Scientist: The target is a PIG-L deacetylase family protein from Klebsiella pneumoniae.

Target sequence: MKKWLIISPHADDAELGCGGAMSRAVENDIEVHIAVVTIKGEWHVRNGIYVSSETRKKELTNAMLEAGATLHIINKINDNEDFDLCSSSKSRCVNAIDLLIENIKPDIIFIPVPSFHQEHKWVYECSIAATRTTKNADSPKSVIAYEYPPAGWGDSGS

Starting minibinder: HIVIARMSLQMIIEVVIEAIANDSTDPEDAEEAMREILDENGMPYTEADDDVADAFLEIIKEQR

The two are predicted to dock like this:
Amino acid sequence: MKKWLIISPHADDAELGCGGAMSRAVENDIEVHIAVVTIKGEWHVRNGIYVSSETRKKELTNAMLEAGATLHIINKINDNEDFDLCSSSKSRCVNAIDLLIENIKPDIIFIPVPSFHQEHKWVYECSIAATRTTKNADSPKSVIAYEYPPAGWGDSGS
Amino acid sequence: HIVIARMSLQMIIEVVIEAIANDSTDPEDAEEAMREILDENGMPYTEADDDVADAFLEIIKEQR
Repeated sequence: MKKWLIISPHADDAELGCGGAMSRAVENDIEVHIAVVTIKGEWHVRNGIYVSSETRKKELTNAMLEAGATLHIINKINDNEDFDLCSSSKSRCVNAIDLLIENIKPDIIFIPVPSFHQEHKWVYECSIAATRTTKNADSPKSVIAYEYPPAGWGDSGS
Repeated sequence: HIVIARMSLQMIIEVVIEAIANDSTDPEDAEEAMREILDENGMPYTEADDDVADAFLEIIKEQR
């Protein structure tokens, strides 16, 4: 059975896969793992509703269970805490990803492309470091950097 | 092998799954699937995508 590890900076809808590609991968006998680097509470501005970190964790857990994927959470942030991922320890994040690679032994690791978002660039750097510090026997055969919705279509500039 | 694709996670996974599901003896079927998916999403295939297609061929071989 082939094994995939997806590194996601946040619990965004694009990574949930609730009728999309993750479910199809599981249907094709792929063991799918998703590691969410940070989960914290969020304001839904349109409705003026705060969604707690625990609620977001439950929603993500249920979505991954429905897709047949295994969820891993690196940083779950309490609602009363300030948290700046980019100021936190890269070595701790690298070690967390390295342990996932050692335990799962994925054939493919999917990592975020570095972007203007500081957290995506930060996670990319940690993921690249983790794939290089893992012993050769445990290293993924393929590393694929994926993009959040295509940006820079046409003449929009930089 | 590090592959940097101009594709969303969903698009990349669909390319790989489509090639696996087709059970083709020709690894270049993944390249054709990638062209088709890029076209469906309004993204022109470019020379930079040749390097990505080559890397996907290697991934498809390893999945078999």

All structures and binding effects discussed here are computed, not measured.

What does Met43Arg do in the binder?

Colleague: Predicted affinity increases greatly, and this design becomes the parent. Met43, in a loop, has no stable target contact, whereas arginine lies against target Trp153, plausibly because its positive charge suits an aromatic ring. Binder Glu62 also trades packing against target Lys141 for a hydrogen bond to Ser142.

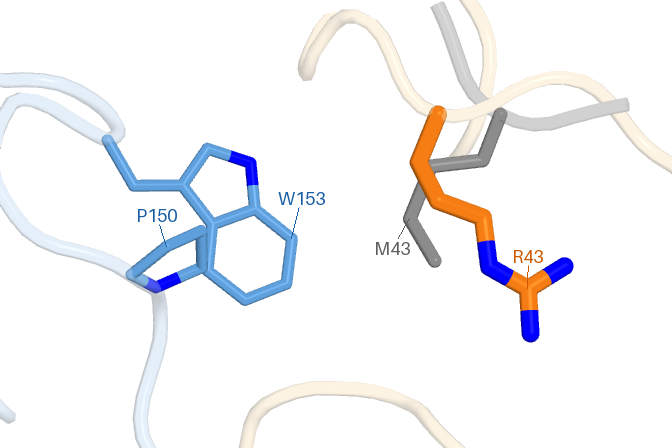
Met43Arg near target Pro150 and Trp153, with the old side chain gray, the new one orange and target residues blue. The close-ups each come from a single predicted structure, whose polar contacts are dashed; the discussion ignores those that don't recur across predictions.

Scientist: What about Ile2Pro/Val3Leu/Ala21Gln?

Colleague: The calculation favors it, so all three carry forward. In the binder's opening loop, Pro2 contacts target Ile128 as well as Val143, and Leu3 retains backbone hydrogen bonds to target Val143 and Ala145. Gln21, in helix 1, hydrogen-bonds to target Arg24, which loses its salt bridge to binder Glu18. No substitution can be credited alone.

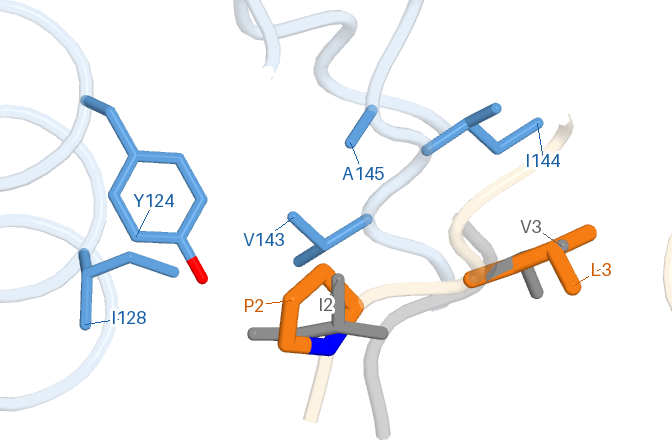
Val3Leu and Ile2Pro near target Ile128, Val143 and Ala145.

Scientist: And Asp49Thr/Gln63Leu?

Colleague: Predicted affinity decreases sharply, so the parent stays. Both sit in helix 3, where position 49 has no lasting target contact. Gln63 rests against target Lys2 and Ile108 and hydrogen-bonds to Trp4; leucine, lacking the amide, merely brushes Lys2. That loss is the likelier cause.

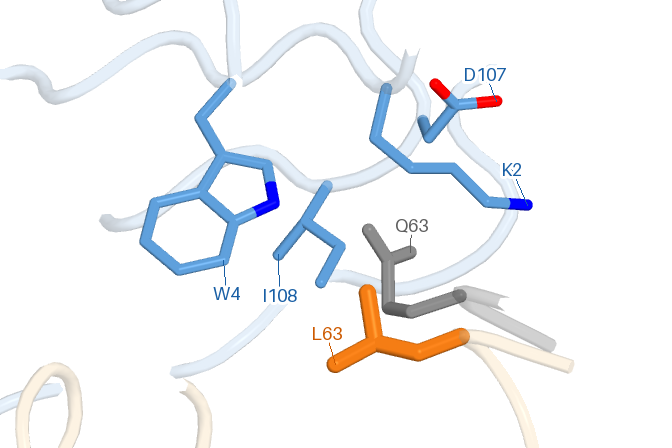
Gln63Leu near target Lys2, Trp4 and Ile108.

Scientist: How does Leu9Pro/Glu14Ser/Gln63Ser fare?

Colleague: It is strongly disfavored by the calculation. Leu9, in helix 1, nestles among target Ile6, Cys18, Phe110 and Tyr146; proline keeps only Tyr146 and may distort the helix. Binder Ser63 loses the bond to target Trp4, and a new hydrogen bond from binder Ser14 to target Arg24 apparently cannot compensate.

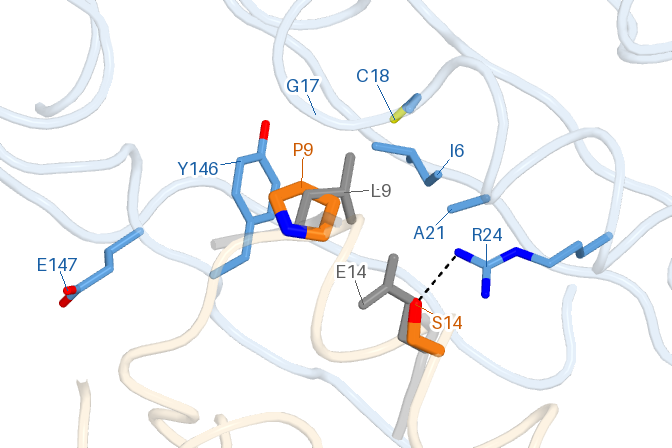
Leu9Pro and Glu14Ser near target Ile6, Arg24 and Tyr146.

Scientist: What happens with Leu3Ala/Ile4Leu/Leu9His?

Colleague: This is predicted to be very damaging. Binder Ala3 loses the backbone pairing with target Val143 and Ala145, while position 4 remains marginal. Binder His9 exchanges target Cys18 and Phe110 for Gly17. Its polar ring probably suits this hydrophobic patch poorly, though the effects are not separated.

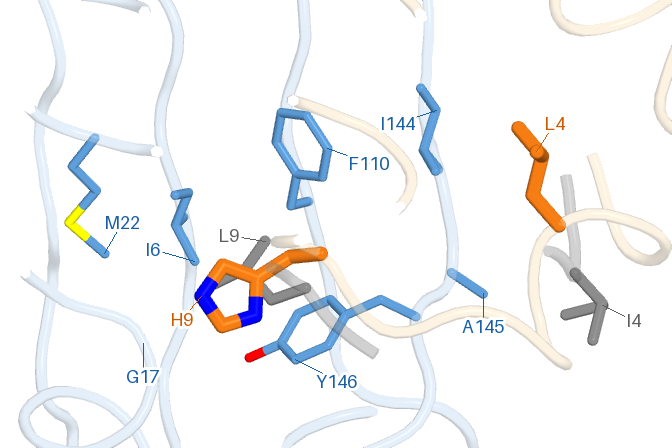
Leu9His and Ile4Leu near target Ile6, Phe110, Ala145 and Tyr146.

Scientist: And Arg6His/Asp26Thr?

Colleague: The pair is predicted to be advantageous and gives the new parent. Binder Arg6 only grazes target Ala145 and Glu147, whereas histidine hydrogen-bonds to Glu147. Loop position 26 engages the target in neither form, so histidine is the likelier contributor, even though binder Ala5 loses its backbone bond to target Ala145.

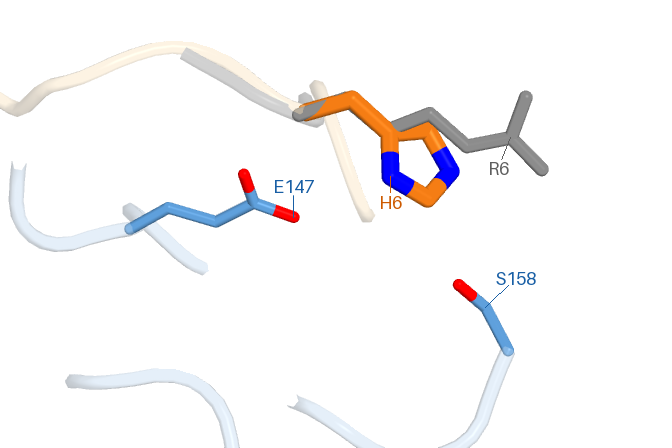
Arg6His near target Glu147 and Ser158.

Scientist: What does Ile13Val/Ile59Thr do?

Colleague: Predicted affinity decreases greatly, leaving the parent in place. In helix 1, the shorter Val13 keeps target Trp4 and Ala21 but no longer reaches Phe110. In helix 3, the polar Thr59 gives up target Ser142 and Ile144 while gaining Lys2. Thinner hydrophobic packing is a plausible explanation.

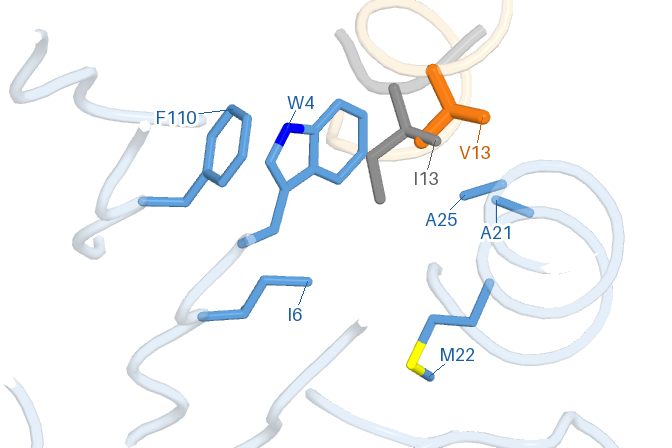
Ile13Val near target Trp4, Ala21 and Phe110.

Scientist: How about Thr25Lys?

Colleague: It is predicted to be tolerated, with essentially no change, and is not kept. Neither residue at this loop position makes a persistent target contact, so the added charge has no evident partner.

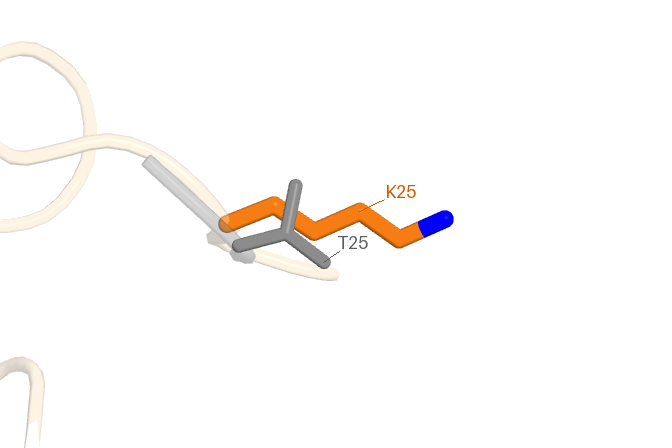
Thr25Lys, with no target residue near enough to show.

Scientist: And Asp29Gln?

Colleague: Predicted affinity is about unchanged, and the parent stands. This helix 2 position stays off the interface with or without its charge. Binder Ala5 regains its backbone bond to target Ala145, without apparent benefit.

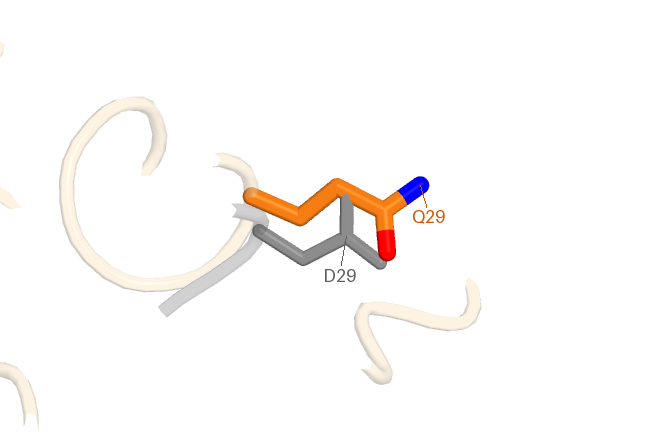
Asp29Gln, with no target residue close enough to draw.

Scientist: What comes of Phe56Gln?

Colleague: The calculation strongly disfavors it. Phe56, in helix 3, only skims target Ile144, so losing that contact hardly explains the size of the effect. Binder Ile59 also loses target Ser142. Perhaps the aromatic ring supports the helix in a way polar glutamine cannot.

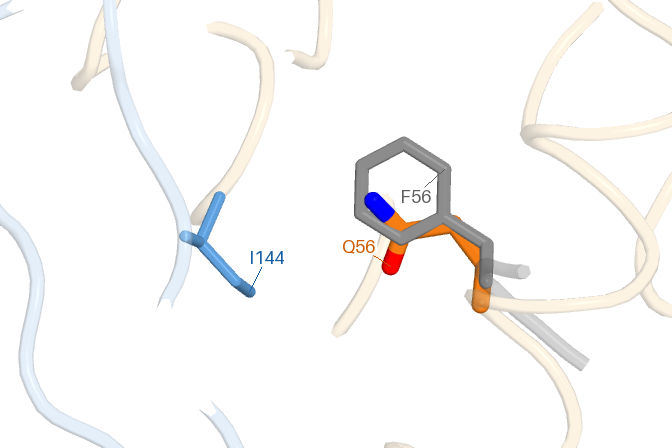
Phe56Gln near target Ile144.

Scientist: What about Ile12Phe/Glu18Arg?

Colleague: Predicted affinity decreases steeply. Ile12, in helix 1, fits against target Phe110, Ile144 and Tyr146; the bulkier phenylalanine loses Tyr146. In the current parent, binder Glu18 again forms a salt bridge with target Arg24, and reversing its charge removes it. Either loss could matter.

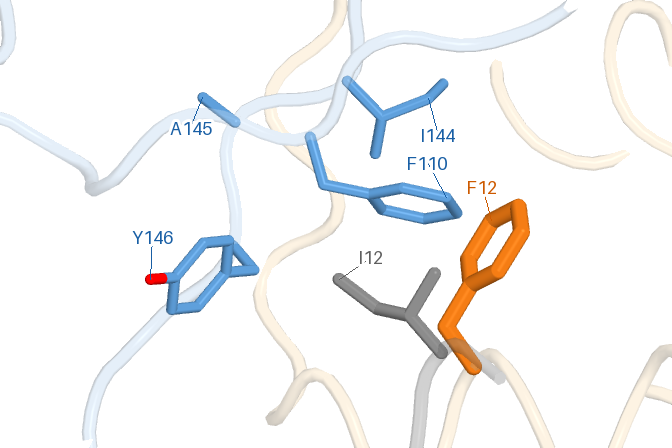
Ile12Phe near target Phe110, Ile144 and Tyr146.

Scientist: And Ile12Val/Ile17Asp/Arg64Gln?

Colleague: This design is disfavored by the calculation. Binder Val12 also loses target Tyr146. Ile17, in helix 1, covers target Trp4, Arg24, Ala25 and Asn28; aspartate keeps Ala25 and hydrogen-bonds to Asn28, probably a poor exchange for broad packing. The binder's terminal residue 64 only brushes target Lys2 either way.

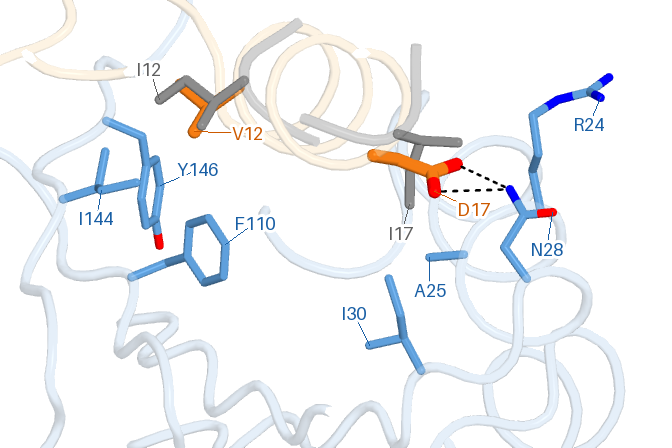
Ile17Asp and Ile12Val near target Ala25, Asn28, Phe110 and Tyr146.

Scientist: How does Ala5Val/Glu18Asp/Gln21Arg compare?

Colleague: Predicted affinity decreases. Binder Val5 restores the backbone bond to target Ala145, but the shorter Asp18 loses the salt bridge to target Arg24. Binder Arg21 touches target Asn28, yet replaces a hydrogen bond to Arg24 with a nearby positive charge, which likely repels it.

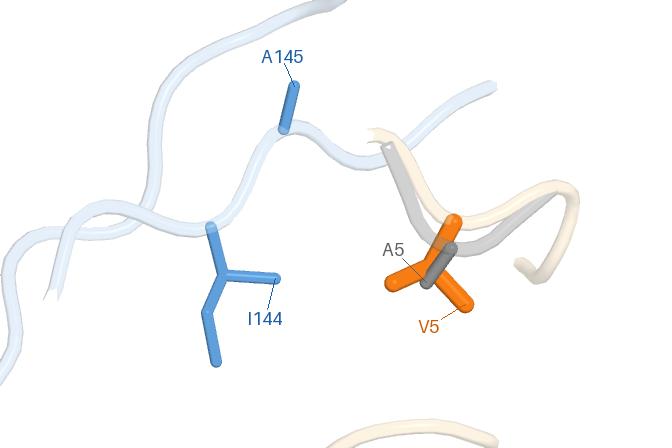
Ala5Val near target Ile144 and Ala145.

Scientist: What happens with Leu9Trp/Ile17Val/Gln21Asp?

Colleague: It is predicted to be highly damaging. Binder Trp9 reaches target Ala14, Gly17, Met22 and Ile34 but abandons Cys18 and Phe110, suggesting that the large ring cannot sit where leucine does. Binder Val17 loses target Asn28, and a salt bridge from binder Asp21 to target Arg24 does not rescue the design.

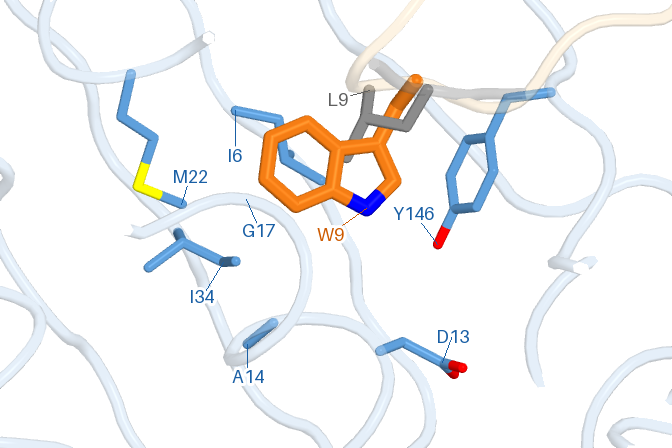
Leu9Trp near target Ile6, Met22, Ile34 and Tyr146.

Scientist: And Leu3His?

Colleague: The calculation disfavors it heavily. The backbone bonds to target Val143 and Ala145 persist, so the contacts do not explain the result. A preference for a branched hydrophobic side chain here is possible.

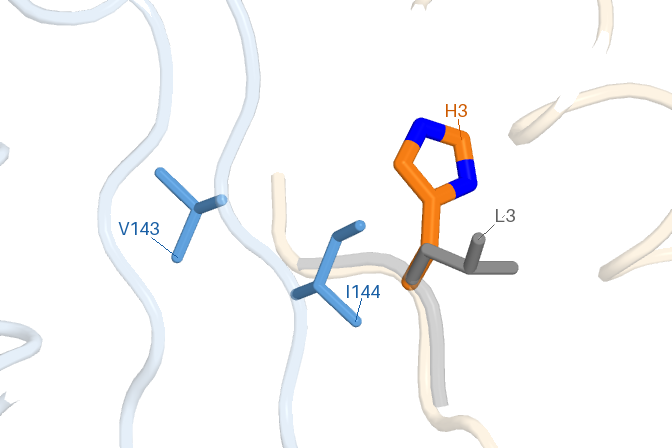
Leu3His near target Val143 and Ile144.

Scientist: What about His6Lys/Ile12Trp/Gln63Val?

Colleague: There is a large decrease in predicted affinity. Binder Lys6 touches target Glu147 without histidine's hydrogen bond, and binder Val63 keeps target Ile108 but loses Lys2 and the bond to Trp4. Binder Trp12 retains isoleucine's partners, so the lost hydrogen bonds may be responsible, though its bulk could contribute.

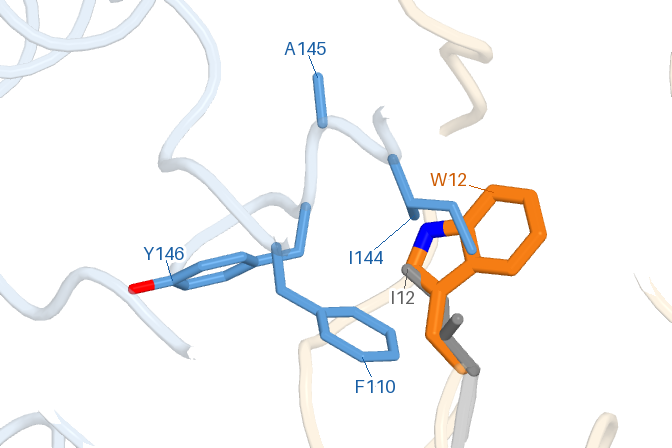
Ile12Trp near target Phe110, Ile144 and Tyr146.

Scientist: Which design is best overall?

Colleague: The one carrying Ile2Pro/Val3Leu/Arg6His/Ala21Gln/Asp26Thr/Met43Arg. The calculation strongly favors it over the start, and its interface is confidently predicted.

Final sequence: HPLIAHMSLQMIIEVVIEAIQNDSTTPEDAEEAMREILDENGRPYTEADDDVADAFLEIIKEQR

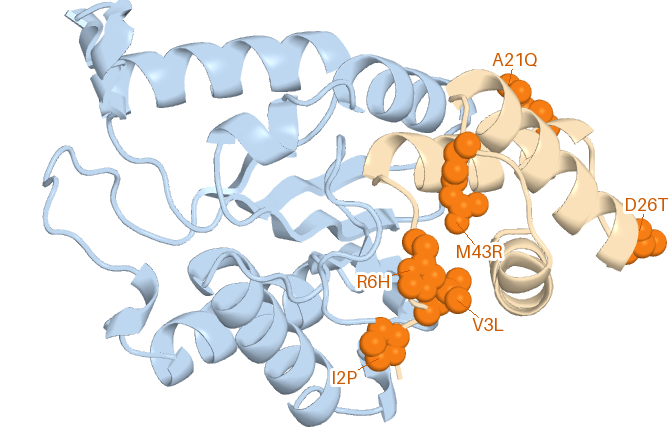
The final complex, with the target pale blue, the binder pale orange and side chains that differ from the start as orange spheres.

Scientist: So what does this target want from a binder?

Colleague: The predictions favor an opening loop whose backbone, at Leu3 and Met7, pairs with target Val143, Ala145 and Glu147. They also favor aliphatic side chains at binder Leu9, Ile12, Ile13, Ile17 and Ile59, covering the hydrophobic surface around target Trp4, Phe110, Ile144 and Tyr146.

Around that surface, the favored design supplies polar partners: binder His6 for target Glu147, binder Glu18 and Gln21 for target Arg24, and binder Gln63 for target Trp4. Single substitutions support keeping binder Leu3, Phe56 and Arg43, although in the final model it is binder Met11 that packs against target Trp153.

The predictions argue against resizing the aliphatic residues or making them polar, placing positive charge beside target Arg24, and removing the amide at binder position 63. Those lessons come from combined substitutions, so each position's share remains uncertain.